Scientist: The target is a bacterial acyl carrier protein: MTTTEKVCELILELKKKNISPADLKPEALLVDDLNLDSLDFTELMVLAEDAFAIQIPLEDTESLKTIGDAVEYFDKRLAG

The starting nanobody, numbered sequentially along its chain, is: EVQLVESGGGLVQAGGSLRLSCVASGIGADSHFRAWYRQPPGNERDWVATILGRKLYYADSVKGRFTVSRDNAKNTLYLQMNSLEPEDTATYYCWDFYNNIWGQGTLVTVSS

Modelled complex:
């Protein structure tokens, strides 16, 4: 399962009643387009930490605005 | 660098069937997050179906009639369309999430 697949599955699981797969595109804004509030975003980060077996510094989360940002971030963290 | 090419469109009578193909080529052509969209004449592009890893999702208007499948050896995504209706008339597009690219489309016309 690729980073893209995992990130998108976590987002769908978190917001399954409010978004559809059609909403998942690289430029989609996590807050404005996908309606993640601060609790949702925190939960997504915790789920991602578990799924990828990493720890995400708070400072790194400030740059994660879109799905594409998140995928790129996790790709870099997992590549070493 | 990834290119998508749709094919298999044509004229079909209502109640008929058609299978569309989307062949991916280039570096990254093995993506597992792809979708089918369609643009009816004079209308906006509408979502039809998505394959995300092993999960398949369908728009309500096509559930039970359309089926997505994939041939990994050929990097080809298929859309099997059964029980076609005139409202299914559209240009059908393949989309790749990772590269955020579209194919050029293949026209499906369903006559009554």
């Amino acid at each position: 399962m690729t980073t893209t697949e995992k990130v998108c599955e976590l987002i769908l699981e978190l917001k399954k009643k409010n978004i559809s797969p059609a909403d998942l595109k690289p430029e989609a804004l996590l807050v404005d387009d996908l309606n993640l509030d601060s609790l949702d975003f925190t939960e997504l980060m915790v789920l991602a930490e578990d799924a990828f077996a990493i720890q995400i510094p708070l400072e790194d989360t400030e740059s994660l605005k879109t799905i594409g940002d998140a995928v790129e971030y996790f790709d870099k963290r997992l590549a070493g | 660098e990834v290119q998508l090419v749709e094919s298999g469109g044509g004229l079909v009578q209502a109640g008929g069937s058609l299978r569309l193909s989307c062949v991916a080529s280039g570096i990254g052509a093995d993506s597992h997050f792809r979708a089918w969209y369609r643009q009816p004449p004079g209308n906006e592009r509408d979502w039809v179906a998505t394959i995300l890893g092993r999960k398949l999702y369908y728009a309500d208007s096509v559930k039970g009639r359309f089926t997505v499948s994939r041939d990994n050896a050929k990097n080809t995504l298929y859309l099997q369309m059964n029980s076609l209706e005139p409202e299914d008339t559209a240009t059908y597009y393949c989309w790749d999430f990772y590269n955020n690219i579209w194919g050029q489309g293949t026209l499906v016309t369903v006559s009554s």

All the structures and binding outcomes here are computed, and none is measured.

Good or bad for binding: F97V, in the binder's CDR3?

Colleague: F97 has no reliable contacts to start from, and the prediction for valine is bad. Neither version is placed on the target with confidence, so lost aromatic surface is only a guess at the cause. The starting design remains the parent.

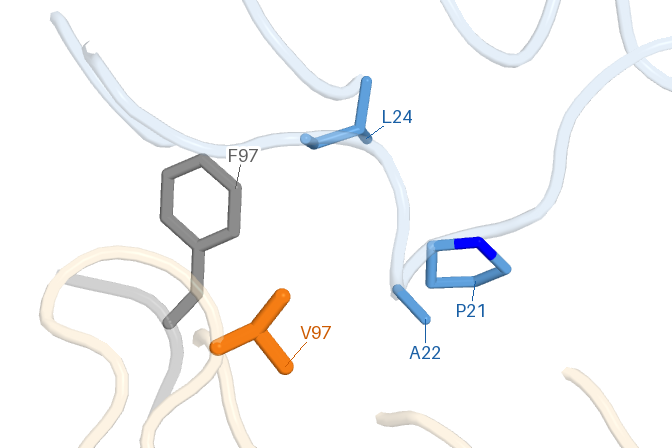
F97V near target P21, A22 and L24, with the old binder laid onto the new pose, the old side chain gray, the new one orange and target residues blue. Here and below, any dashes link polar atoms that lie close in one sampled model; only those that persist from model to model count as bonds in the text.

Scientist: Its CDR3 neighbour Y98 has no established contacts either. Does Y98F leave binding unchanged?

Colleague: No, predicted binding goes down. The mutation removes only a hydroxyl, but the pose stays uncertain, so no contact explains the loss.

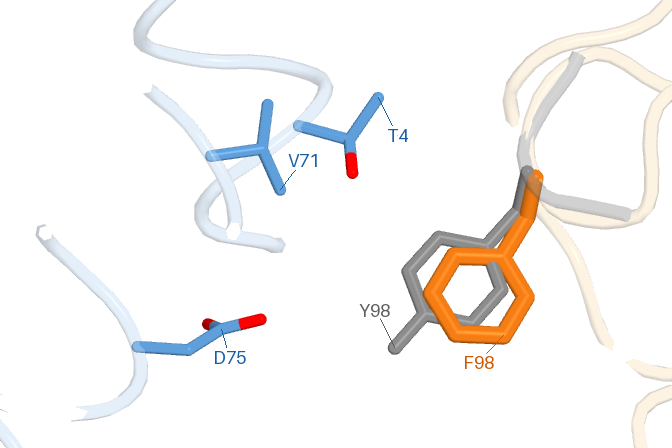
Y98F with target residues T4, V71 and D75.

Scientist: Back at binder F97, whose partners are still unknown, what's the verdict on F97E?

Colleague: Unfavourable, with weaker binding predicted and still no dependable pose. Both glutamate and valine fall short, which may mean this position prefers a large, mostly nonpolar side chain.

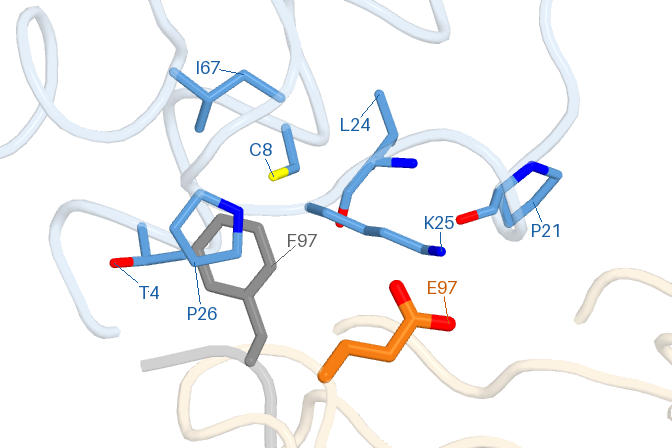
F97E with target residues including T4, C8, L24, P26 and I67.

Scientist: Suppose L52M were introduced in CDR2, where the leucine's contacts are also unresolved. What would happen to binding?

Colleague: Probably little change at all, the prediction says, so the parent stays. The placement remains doubtful, but methionine may be close enough in size and greasiness to stand in for leucine.

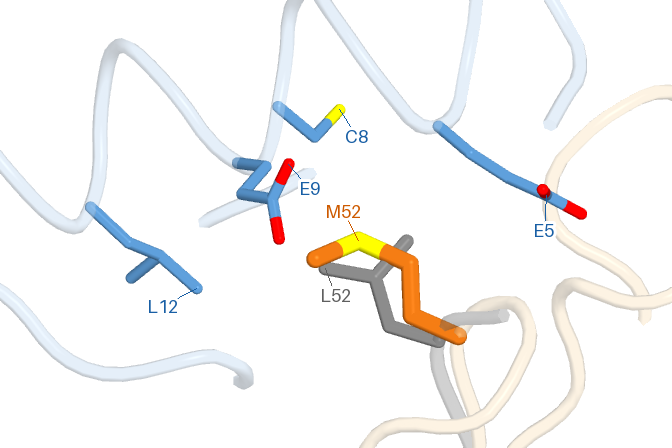
L52M beside target E5, C8, E9 and L12.

Scientist: At that same unplaced leucine, is binding worse or better with L52G?

Colleague: Worse, as modelled, again without a trustworthy pose. Glycine removes the side chain and loosens the backbone. Since methionine is tolerated, nonpolar bulk seems useful here.

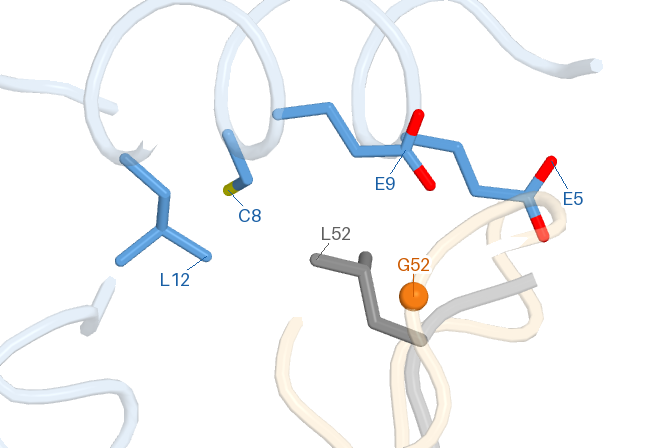
L52G beside target E5, C8, E9 and L12.

Scientist: In CDR1, H32 has no contacts that can be assigned. Good or bad for binding: H32T?

Colleague: Good, with a large predicted gain, and this variant becomes the parent. The binder now takes a credible pose, in which T32 hydrogen-bonds to and rests against E5, on a target helix. A short side chain with a hydroxyl plausibly suits that carboxylate better than a bulky ring does.

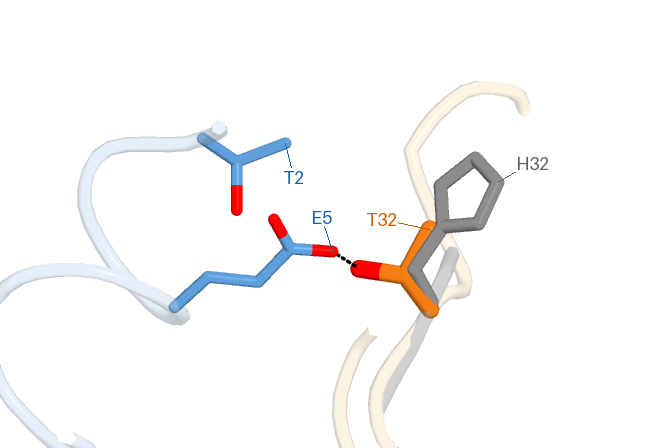
H32T with target residues T2 and E5.

Scientist: Does T32Q, replacing that threonine against target E5, leave binding unchanged?

Colleague: No, computed binding goes down sharply, and the pose becomes unreliable. Glutamine can donate hydrogen bonds too, so polarity alone seems insufficient. It may be too long and flexible for this spot.

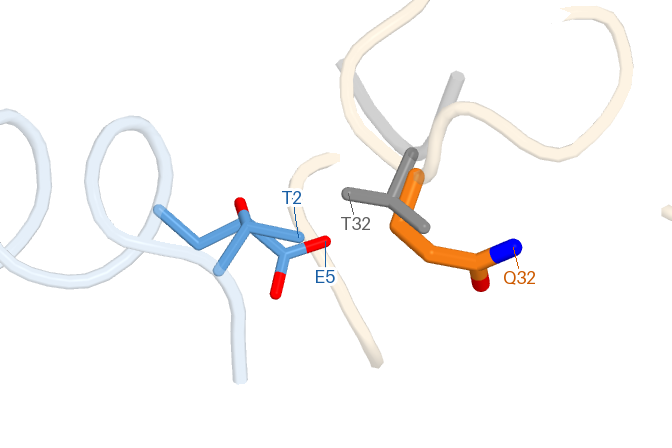
T32Q with target residues T2 and E5.

Scientist: In CDR3, N100 lies against target P26 and hydrogen-bonds to E27. What's the verdict on N100D?

Colleague: Unfavourable: binding is expected to weaken. Aspartate puts a negative charge close to E27 in that target loop. It has much the same shape as asparagine, so the likely cost is trading a hydrogen-bond donor for repulsion.

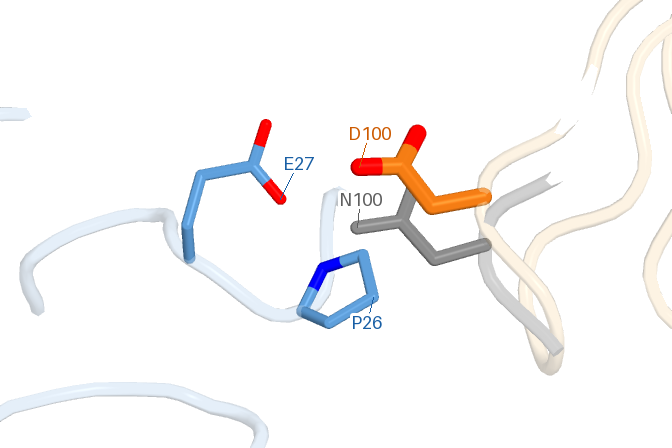
N100D next to target P26 and E27.

Scientist: Suppose T32I replaced the binder threonine that hydrogen-bonds to target E5. What would happen?

Colleague: The prediction is that binding would weaken, and the binder loses its clear placement. Isoleucine keeps threonine's branching but is larger and has no hydroxyl. Taken with histidine and glutamine, that suggests a need to be both small and polar. T32 stays.

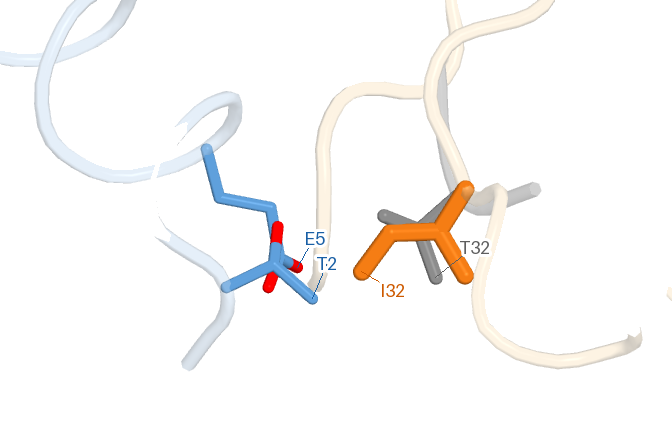
T32I with target residues T2 and E5.

Scientist: In this parent, F97 nestles among target T4, C8, L24, K25, P26 and I67. Is binding worse or better with F97Y?

Colleague: Far worse in the prediction, with no convincing pose left. The added hydroxyl may point into a largely nonpolar patch where it finds neither room nor a partner, though that is an inference.

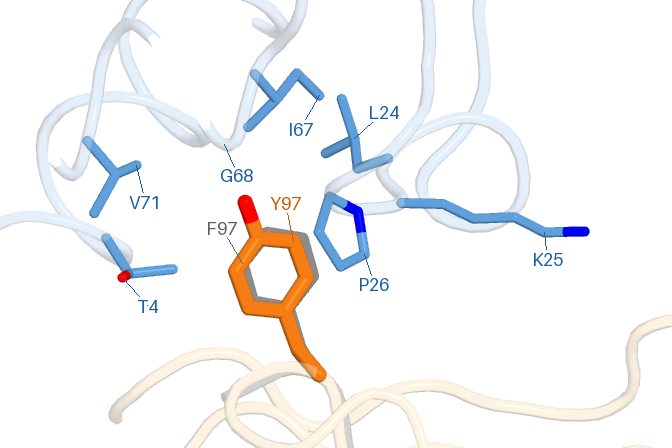
F97Y with target residues including T4, L24, P26, I67 and V71.

Scientist: Take the same phenylalanine, between the target's helices and its L24 loop. Good or bad for binding: F97W?

Colleague: Good. Modelled binding improves, and W97 joins T32 in the parent. Tryptophan keeps the packing with target T4, K25, P26 and I67, gives up C8, reaches V71 and hydrogen-bonds to the backbone of L24. Its broad ring probably covers the patch well, while its NH finds a partner that tyrosine's hydroxyl may miss.

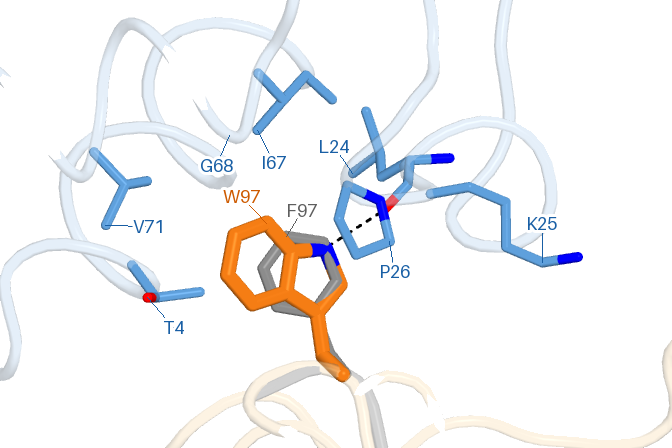
F97W with target residues including T4, L24, P26, I67 and V71.

Scientist: Binder Y98 only grazes target T4. Does Y98D leave binding unchanged?

Colleague: No, predicted binding goes up, so D98 is carried forward. It hydrogen-bonds to T4, and in CDR2 the backbone of G53 gains a hydrogen bond to target E5. Those bonds might help, or removing an underused ring might let the binder settle better.

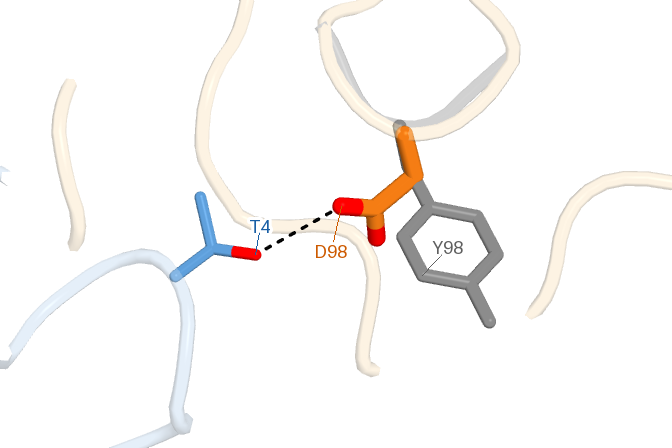
Y98D beside target T4.

Scientist: What's the verdict on D98I, replacing the aspartate bonded to target T4?

Colleague: Neutral. Computed binding is about the same, and the parent keeps D98. Isoleucine just brushes T4, the G53 bond to target E5 disappears, and W97 loses its contact with target K25. The contacts don't explain the tie, which cautions against crediting aspartate's gain to its hydrogen bonds. Being rid of the aromatic ring may matter more.

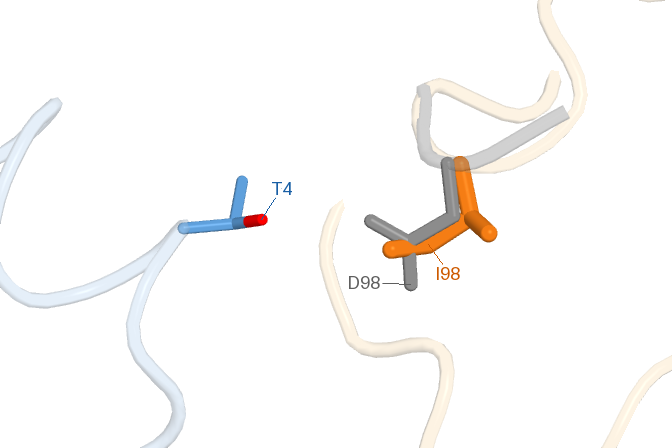
D98I beside target T4.

Scientist: Binder W97 touches target T4, K25, P26, I67 and V71 and bonds to the L24 backbone. Suppose W97L were introduced. What would happen?

Colleague: Binding would probably weaken, going by the prediction. Leucine reaches only T4. Elsewhere, the backbones of binder T32 and F33 gain hydrogen bonds to target E5, and that of D30 bonds to the backbone of target T2. But binder T32, F33 and L52 lose their packing against target E5, T4 and C8, respectively. The binder seems to shift, and the new bonds apparently cannot replace the large ring.

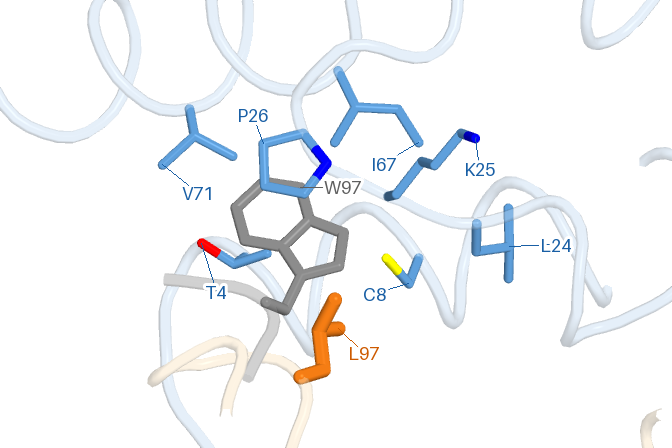
W97L with target residues including T4, C8, L24, P26 and I67.

Scientist: In CDR2, G53 bonds to target E5 through its backbone. Is binding worse or better with G53R?

Colleague: Much worse, as computed, and the pose can no longer be trusted. Arginine looks like a natural partner for glutamate, but there may be no room for it, or the loop may need a backbone shape that glycine adopts more easily.

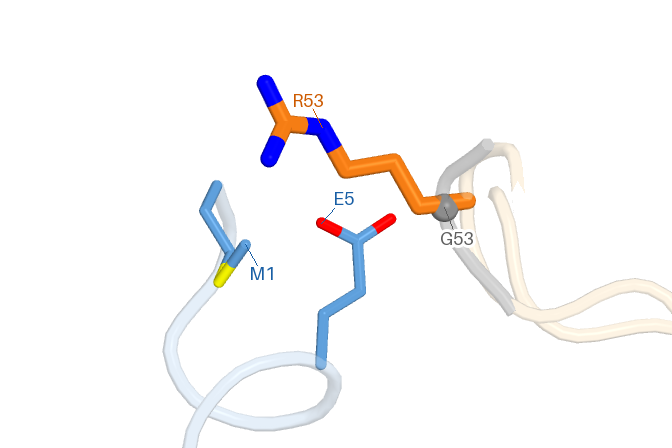
G53R near target M1 and E5.

Scientist: Binder N100 still sits against target P26 and bonds to E27. Good or bad for binding: N100S?

Colleague: Bad, with a drop in predicted binding. Serine makes only glancing contact with P26 and E27. It avoids aspartate's charge but is probably too short to do asparagine's job.

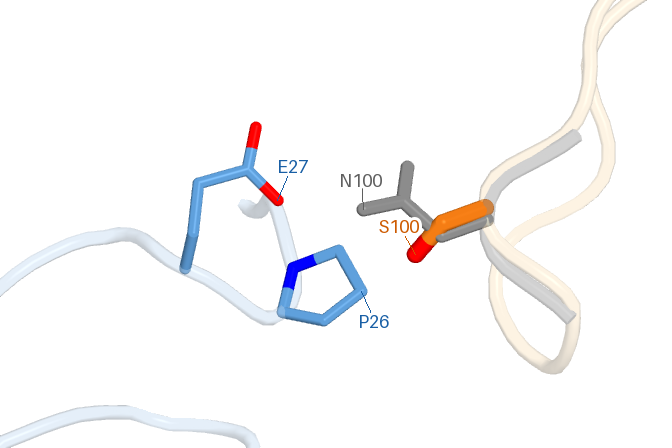
N100S next to target P26 and E27.

Scientist: Which design comes out best overall?

Colleague: The one carrying H32T, F97W and Y98D: EVQLVESGGGLVQAGGSLRLSCVASGIGADSTFRAWYRQPPGNERDWVATILGRKLYYADSVKGRFTVSRDNAKNTLYLQMNSLEPEDTATYYCWDWDNNIWGQGTLVTVSS

It is predicted to bind far better than the starting design, with moderate confidence in the modelled interface.

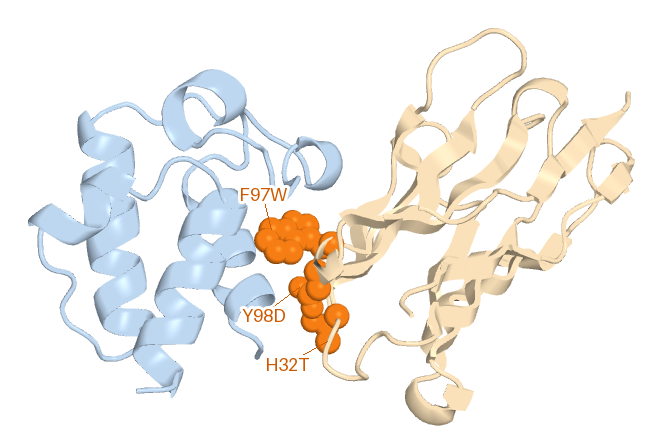
The whole final complex, with the target pale blue, the binder pale orange and the side chains changed by H32T, F97W and Y98D as orange spheres.

Scientist: So what does this target want from a binder?

Colleague: The predictions favour a large aromatic at binder position 97, spanning target T4, the loop around P26 and the helix bearing I67 and V71. Tryptophan does best, perhaps helped by its bond to the L24 backbone. Avoid tyrosine and leucine there. Valine and glutamate also lose, though in a design with no clear pose.

Around target E5, they favour a small, polar threonine at 32, although only its packing persists in the final model, and glycine over arginine at 53. Position 52, against target E5, C8 and E9, seems to want nonpolar bulk such as leucine or methionine. At 100, asparagine offers a neutral donor that reaches target E27, so avoid shortening it or making it negative. Position 98 is more forgiving, with aspartate ahead of tyrosine and isoleucine about level with aspartate.

The rest of the modelled interface is untested by mutation. Binder F33 meets target T4, C8 and L24, while W47, T50 and Y57 gather around target P21. Binder W95 lies against target K25 and P26, and K55 forms a salt bridge with target E9. Overall, the predictions favour broad aromatic packing on the nonpolar patch, with compact, uncharged residues facing target E5 and E27.